# Mutating a minibinder against a bacterial plasmid stabilization system protein

The target was a bacterial plasmid stabilization system protein.

Target sequence: MDYKIIWSPEALEDIDAIGEYIARDSAFYAESTVNKIYETPQSLIHFPKSGRVVPEIGDAAIRELYVFQYRLIYEIKGKEIYILTVIHGKRLLDKDQI

Starting binder sequence: MKPPRIYLQVSRDGIKLIGAKYGKDEEKAKKMGEKALEKVKEKVKEPTLESKIKALEEVLKEYSGEEDEATRKALRSAIRMARALQ

Predicted structure:
């Protein structure tokens, strides 16, 4: 009874931008952060509802995990988990973005 | 003008091209990604993450030119993703 994780191109682009931003100060921290972002959602395969509902959206299917100061936003659609975007924790998710 | 971008995903089920973006060259970037993915699939010997990583690393070595940067970036990202799955 395993879910499948599907990364969106937007989420991968967000990860690249985060890594590039951090790398201005530390290549090591950039690599560690990027790796953690890839790793963290793997638990969703077994526990899809472990993320909190995104409060500014209020839809039970749209949830988030925190990775350091970043919000990894995902959507549960049947047996698939779409990683929609990764944003800084101080940013609000724009409904038009998803 | 933004450079072309190629996006690969590695999972336990396989390796997929999930998109290509930016500018008038999106179709060219997609074809470059499909060609690289085909090479990787030819080199995967077993349905394991370790075999997929090895295949990705071998194919990465074939892309050494300046025009290959988008492909190299996609392959490096796929390798990082696969390692995070282990």
């Amino acid at each position: 009874m395993d879910y499948k994780i599907i990364w969106s191109p937007e989420a991968l682009e967000d990860i690249d931008a985060i890594g590039e931003y951090i790398a201005r100060d530390s290549a090591f921290y950039a690599e560690s952060t990027v790796n953690k972002i890839y790793e963290t959602p793997q638990s969703l395969i077994h526990f899809p509802k472990s993320g909190r509902v995104v409060p500014e959206i209020g839809d039970a299917a749209i949830r988030e995990l925190y990775v350091f100061q970043y919000r990894l936003i995902y959507e549960i659609k049947g047996k698939e988990i779409y990683i929609l975007t990764v944003i800084h924790g101080k940013r609000l998710l724009d409904k038009d973005q998803i | 003008m933004k450079p072309p971008r190629i996006y690969l995903q590695v999972s336990r089920d396989g390796i997929k091209l999930i998109g290509a973006k930016y500018g008038k060259d999106e179709e060219k970037a997609k074809k470059m990604g499909e060609k690289a993915l085909e090479k990787v699939k030819e080199k995967v010997k077993e349905p394991t993450l370790e075999s997929k990583i090895k295949a990705l690393e071998e194919v990465l070595k074939e892309y050494s030119g300046e025009e290959d940067e988008a492909t190299r970036k996609a392959l490096r990202s796929a390798i990082r993703m696969a390692r995070a799955l282990q």

Every complex described here was modelled, and every binding outcome was predicted rather than measured.

## Round 1: Lys73→Phe

Modelling Lys73→Phe suggested far better binding to the target. In the binder's third helix, lysine had formed a salt bridge with target Asp16, whereas phenylalanine lay against target Leu12, Glu13 and Asp16. Covering the leucine and the carbon stems of the acidic side chains was probably worth more than the charge pair. Elsewhere, binder Ala84 met target Gln42, while binder Tyr7, Gln9 and Ile18 gave up contacts with target Leu12, Ile5 and Trp7, respectively. The variant became the working design.

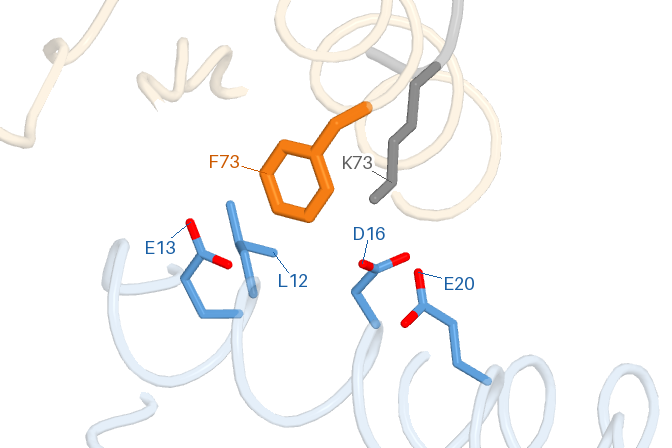
Lys73→Phe, with the old side chain in gray, the new one in orange, and target Leu12, Glu13, Asp16 and Glu20 in blue. The close-ups each come from a single predicted structure, whose polar contacts are dashed; a bond that most other predictions lack is treated as absent in the text.

## Round 2: Tyr7→Val

With Tyr7→Val engineered into the working design, the target was predicted to find it a looser partner. Tyrosine, on the binder's first strand, had rested against target Pro9 and Glu13 and hydrogen-bonded to the latter. Valine touched target Pro9 and Leu12 but had no polar group to offer the glutamate. Binder Arg5 also lost its salt bridge to target Asp16. New packing, of binder Arg5 against target Pro9 and binder Ser77 against target Leu12, apparently did not compensate, and tyrosine was kept.

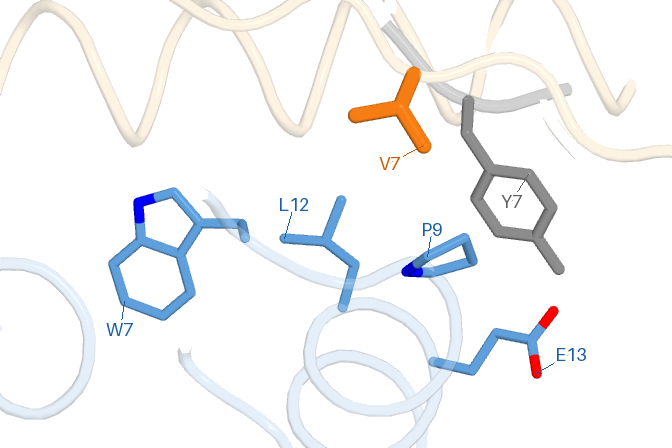
Tyr7→Val beside target Trp7, Pro9, Leu12 and Glu13.

## Round 3: Gln9→Tyr

The binder bearing Gln9→Tyr fell far short of the working design in predicted binding. Glutamine, also on the first strand, had lain against target Trp7 and hydrogen-bonded to its backbone. Tyrosine instead bonded to the backbone of target Ile5 and leaned on target Ile6. The rigid ring seemingly put its polar tip in a less useful place, and the mutation was dropped.

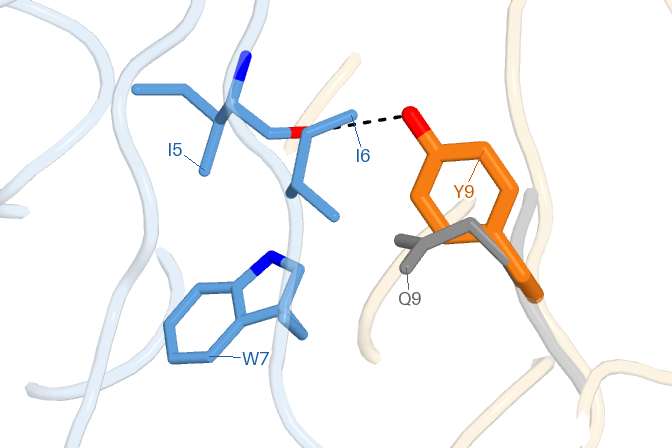
Gln9→Tyr beside target Ile5, Ile6 and Trp7.

## Round 4: Tyr7→Ile

With Tyr7→Ile in place, the modelled binder appeared to underperform the working design by a wide margin. Like valine, isoleucine met target Pro9 and Leu12 but left Glu13, and the bridge from binder Arg5 to target Asp16 again disappeared. This time the binder also shifted on the target. Branched aliphatic side chains seemed poor substitutes for a ring that could both pack and hydrogen-bond, so tyrosine stayed.

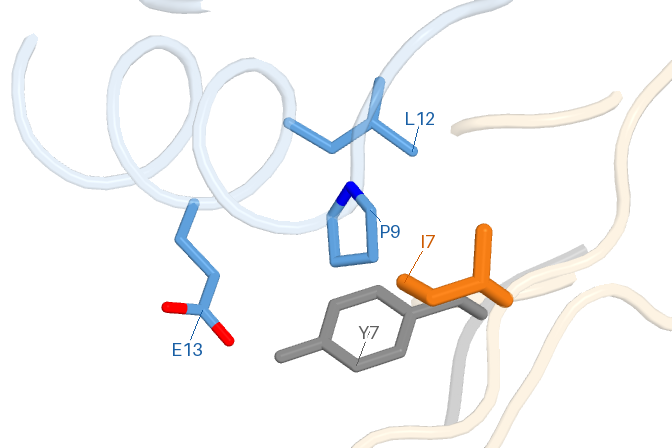
Tyr7→Ile beside target Pro9, Leu12 and Glu13.

## Round 5: Tyr7→Arg

The Tyr7→Arg mutation severely compromised predicted affinity and was discarded. Arginine could in principle have paired with target Glu13, but the variant could not be placed reliably, leaving its contacts unknown. A flexible, charged chain may have been unable to cover target Pro9 as the tyrosine ring had.

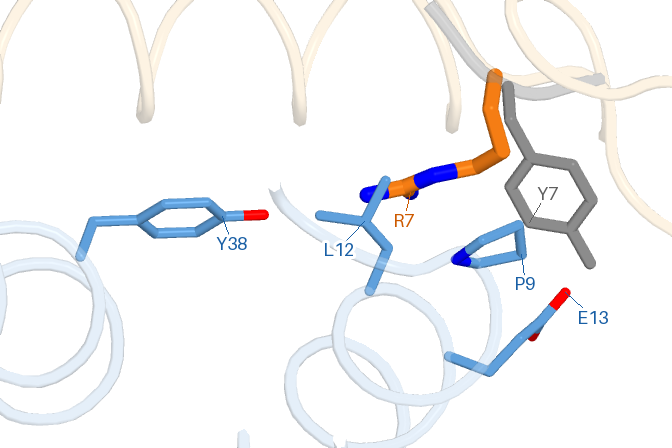
Tyr7→Arg laid onto the earlier design's pose, with target Pro9, Leu12, Glu13 and Tyr38.

## Round 6: Arg5→Tyr

Calculations on Arg5→Tyr suggested far poorer binding to the target. From the binder's first strand, arginine had formed salt bridges with target Glu13 and Asp16, which lay about a helical turn apart. The tyrosine variant had no dependable binding arrangement, plausibly because this acidic patch had lost its positive partner. Arginine was retained.

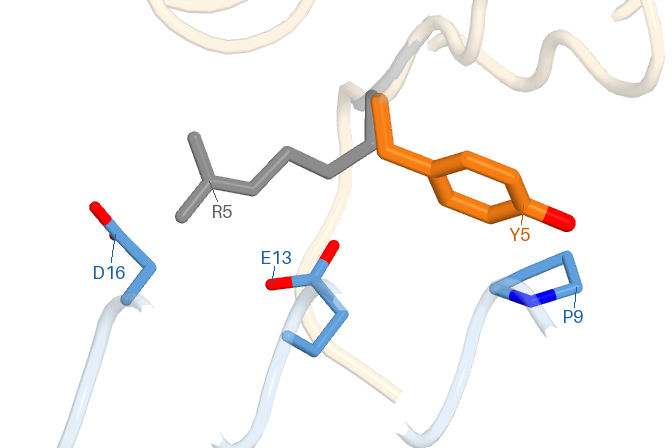
Arg5→Tyr superimposed on the earlier design's pose, with target Pro9, Glu13 and Asp16.

## Round 7: Tyr22→Ser

Once Tyr22→Ser was introduced, the target was expected to find the binder a much looser partner. This loop tyrosine had only grazed target Glu13, and serine made no lasting contact. Elsewhere, binder Arg5 let go of target Glu13 and binder Phe73 left target Leu12, although binder Tyr7, Gln9 and Lys21 gained contacts. The ring may have helped position the interface indirectly, and it was kept.

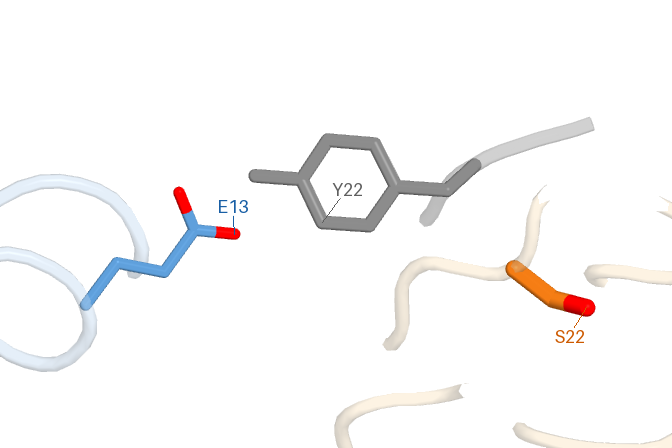
Tyr22→Ser beside target Glu13.

## Round 8: Arg12→Lys

The binder bearing Arg12→Lys greatly underperformed the working design in the predictions. Neither residue at this loop position held steadily to the target, and the charge was conserved, so direct contacts did not explain the result. Farther away, target Glu13 lost its salt bridge with binder Arg5 and its hydrogen bond with binder Tyr7, which perhaps outweighed gains at target Ile5, Trp7 and Leu12. The mutation was set aside.

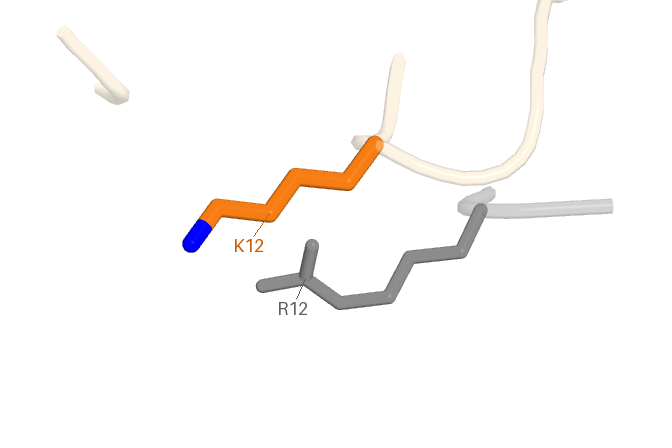
Arg12→Lys, with no target residue close enough to be drawn.

## Round 9: Ser11→Thr

With Ser11→Thr in place, the binder was predicted to outbind the working design. Serine, on the first strand, had made no persistent contact, whereas threonine settled against target Lys4. Its extra methyl group probably met the lysine's hydrocarbon stem, and threonine's preference for strands may also have helped. The mutation joined Lys73→Phe in the working design.

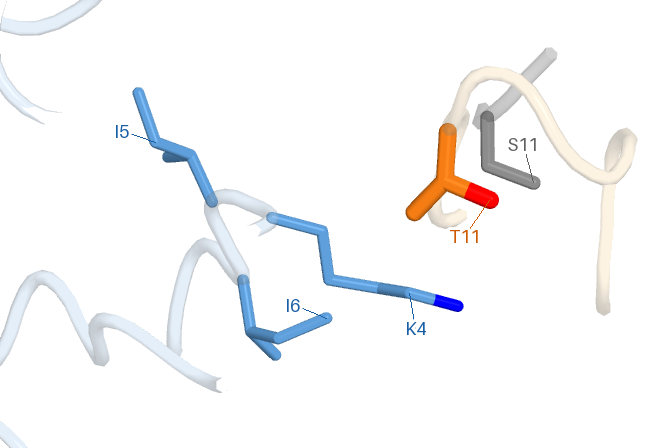
Ser11→Thr beside target Lys4, Ile5 and Ile6.

## Round 10: Gln9→Tyr

The Gln9→Tyr mutation, now made alongside binder Thr11, sharply reduced computed affinity. Glutamine had been touching target Ile6 and Trp7 while bonding to the Trp7 backbone, and with tyrosine the binder's placement became uncertain. The nearby threonine had evidently not made the ring acceptable, and glutamine remained.

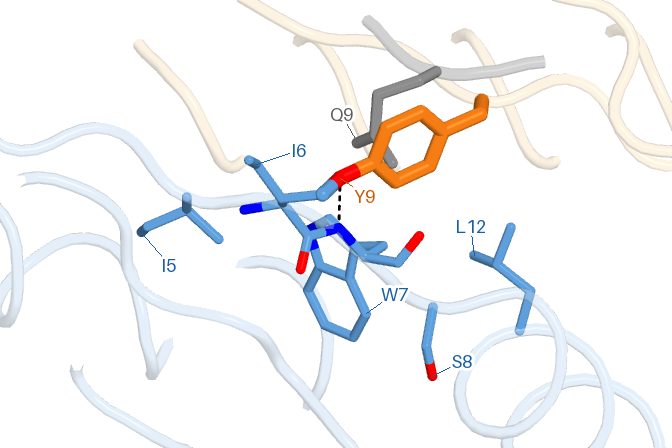
Gln9→Tyr beside target Ile5, Ile6, Trp7, Ser8 and Leu12.

## Round 11: Lys21→Ile

Modelling Lys21→Ile pointed to much poorer binding, and the mutation was rejected. This second-strand lysine had bridged to target Glu13 in the starting binder but merely brushed target Pro9 in the working design. So slight a contact did not explain why the variant yielded no trustworthy complex. Loss of positive charge near the target's acidic patch was one possible cause.

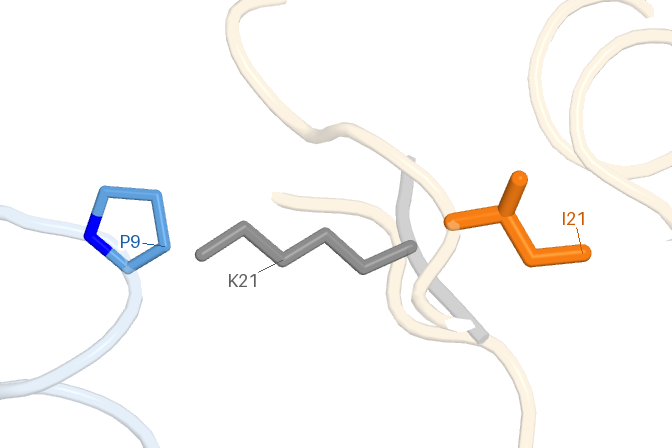
Lys21→Ile laid onto the earlier design's pose, with target Pro9.

## Round 12: Ala84→Arg

Engineering Ala84→Arg into the binder was predicted to make it a far looser partner for the target. Alanine, near the end of the third helix, had nestled against target Tyr38 and Gln42. The arginine variant found no convincing orientation, suggesting too little room for a long, charged side chain. Alanine was kept.

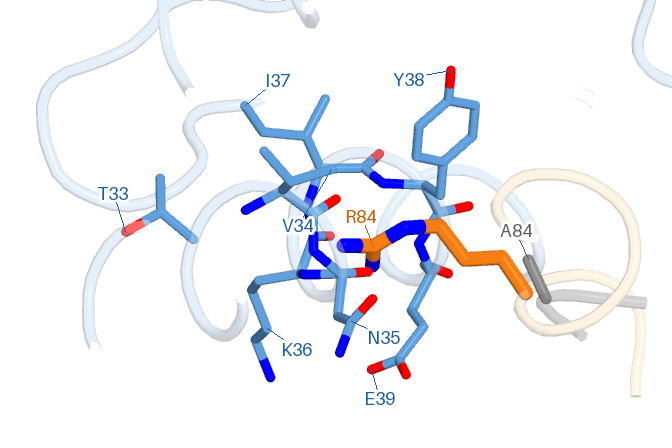
Ala84→Arg superimposed on the earlier design's pose, with the target stretch from Thr33 to Glu39.

## Round 13: Ala84→Leu

The binder bearing Ala84→Leu trailed far behind the working design in predicted binding and was also dropped. Leucine might have extended alanine's nonpolar contact with target Tyr38, yet no reliable complex emerged. Since charged and hydrophobic replacements fared alike, size was the likelier obstacle.

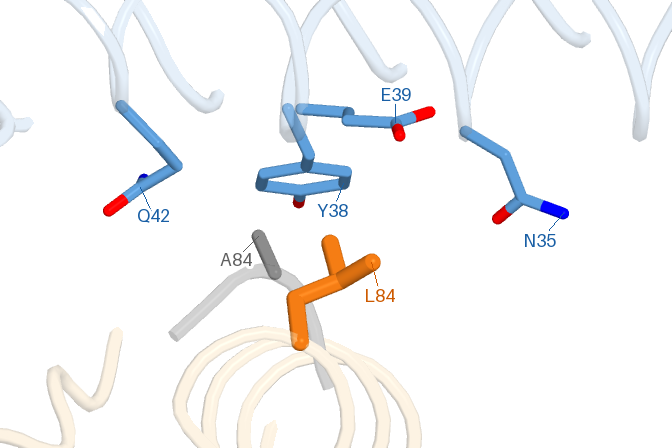
Ala84→Leu beside target Asn35, Tyr38, Glu39 and Gln42.

## Round 14: Arg5→Ala

With Arg5→Ala in place, the modelled binder appeared much weaker than the working design. Alanine scarcely reached target Glu13, and the salt bridges to that residue and to target Asp16 were gone. Both a small and a large neutral residue had now done poorly, implying that arginine's charge and reach mattered. It stayed in place.

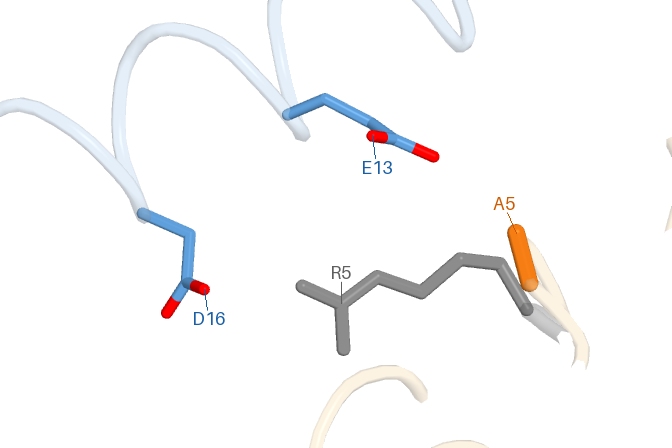
Arg5→Ala beside target Glu13 and Asp16.

## Round 15: Ile18→Ala

The Ile18→Ala mutation heavily compromised predicted affinity. Isoleucine, on the binder's second strand, had pressed against target Pro9, while alanine only skimmed target Trp7, Pro9 and Leu12. Binder Tyr7 gained contact with target Leu12 but lost its hydrogen bond to target Glu13, and binder Thr11 and Phe73 parted from target Lys4 and Leu12, respectively. Isoleucine's bulk probably supported the surrounding interface, and it was retained.

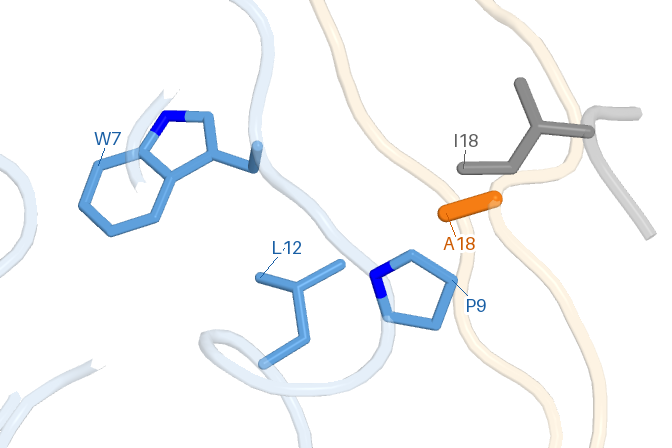
Ile18→Ala beside target Trp7, Pro9 and Leu12.

## Round 16: Asp13→Ser

Calculations on Asp13→Ser suggested far weaker binding to the target. Aspartate, in a binder loop, had formed a salt bridge with target Lys4. Serine found no stable partner on the target, and binder Thr11 lost its contact with the lysine too. The charge pair may thus have held the lysine where threonine could meet it. The mutation was not carried forward.

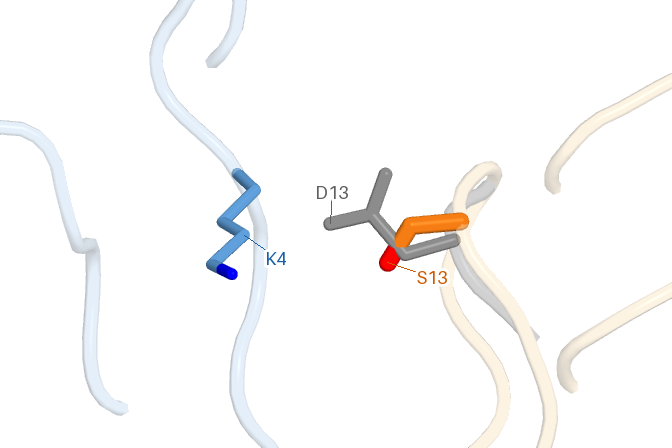
Asp13→Ser beside target Lys4.

## Round 17: Met81→Asp

With Met81→Asp built in, the target was expected to find the binder a much looser partner. Methionine had extended from the third helix to lie among target Trp7, Leu12 and Tyr38. The aspartate variant could not be positioned with any certainty, consistent with the cost of burying a short, charged group among hydrophobic side chains. Methionine was kept.

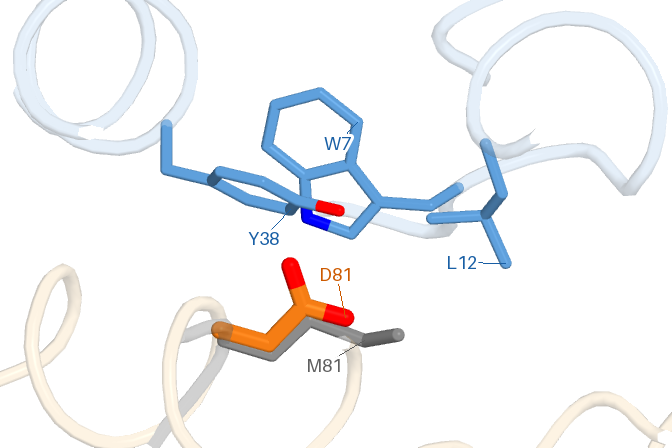
Met81→Asp laid onto the earlier design's pose, with target Trp7, Leu12 and Tyr38.

## Round 18: Gln9→Arg

The binder bearing Gln9→Arg was predicted to underperform the working design severely. Arginine preserved the contact with target Ile6 but lost both the packing and the backbone hydrogen bond at target Trp7, and the binder moved on the target. Like tyrosine, it seemed unable to reproduce the fit of glutamine's amide, and it was discarded.

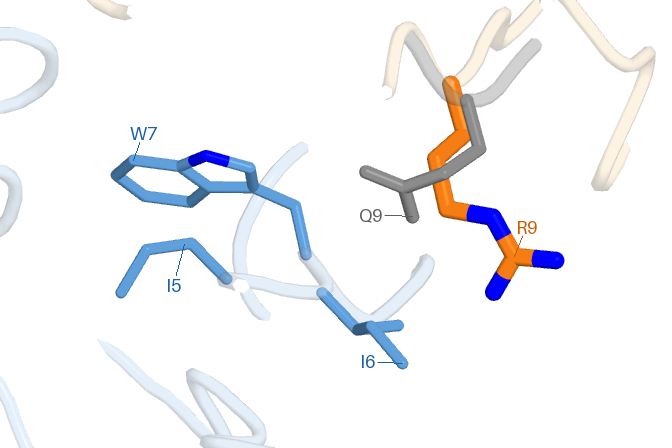
Gln9→Arg beside target Ile5, Ile6 and Trp7.

## The final design and what the predictions favored

The best design carried Lys73→Phe and Ser11→Thr. Its predicted binding was far better than that of the starting binder, and its interface was modelled with confidence.

Final binder sequence: MKPPRIYLQVTRDGIKLIGAKYGKDEEKAKKMGEKALEKVKEKVKEPTLESKIKALEEVLKEYSGEEDEATRFALRSAIRMARALQ

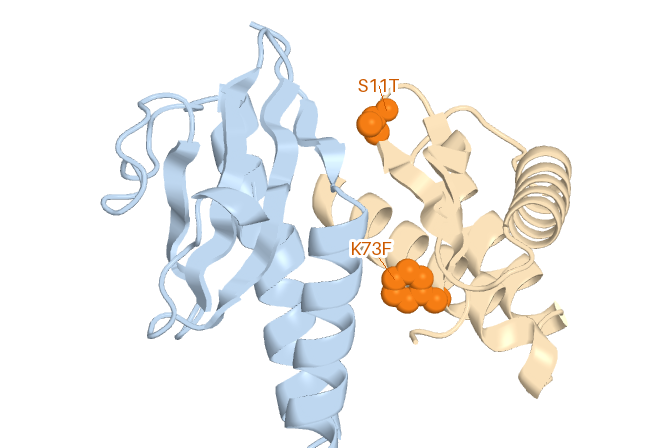
The whole final complex, with the target in pale blue, the binder in pale orange, and the changed side chains, Thr11 and Phe73, as orange spheres.

Along the binder's first strand and the following loop, the predictions favored closely matched polar side chains. These were a long cation at position 5 for target Glu13 and Asp16, a hydrogen-bonding aromatic ring at position 7 for target Pro9 and Glu13, and glutamine at position 9 for the backbone of target Trp7. Target Lys4 was best served by threonine at binder position 11 together with an acid at position 13.

Elsewhere they favored nonpolar side chains of suitable size: binder Ile18 against target Pro9, binder Phe73 over target Leu12 and its acidic neighbors, binder Met81 among target Trp7, Leu12 and Tyr38, and the small binder Ala84 beside target Tyr38 and Gln42. Binder Arg80 formed a salt bridge with target Glu31, hydrogen-bonded to target Asn35 and lay along target Val34 and Tyr38, although no mutation tested its importance.

The predictions argued against neutralizing binder positions 5 or 13, removing the ring at 7, enlarging 9 or 84, shrinking 18, or placing an acid at 81. They also favored keeping binder Arg12, Lys21 and Tyr22, whose replacements were costly even though these residues made little or no direct contact with the target in the working design.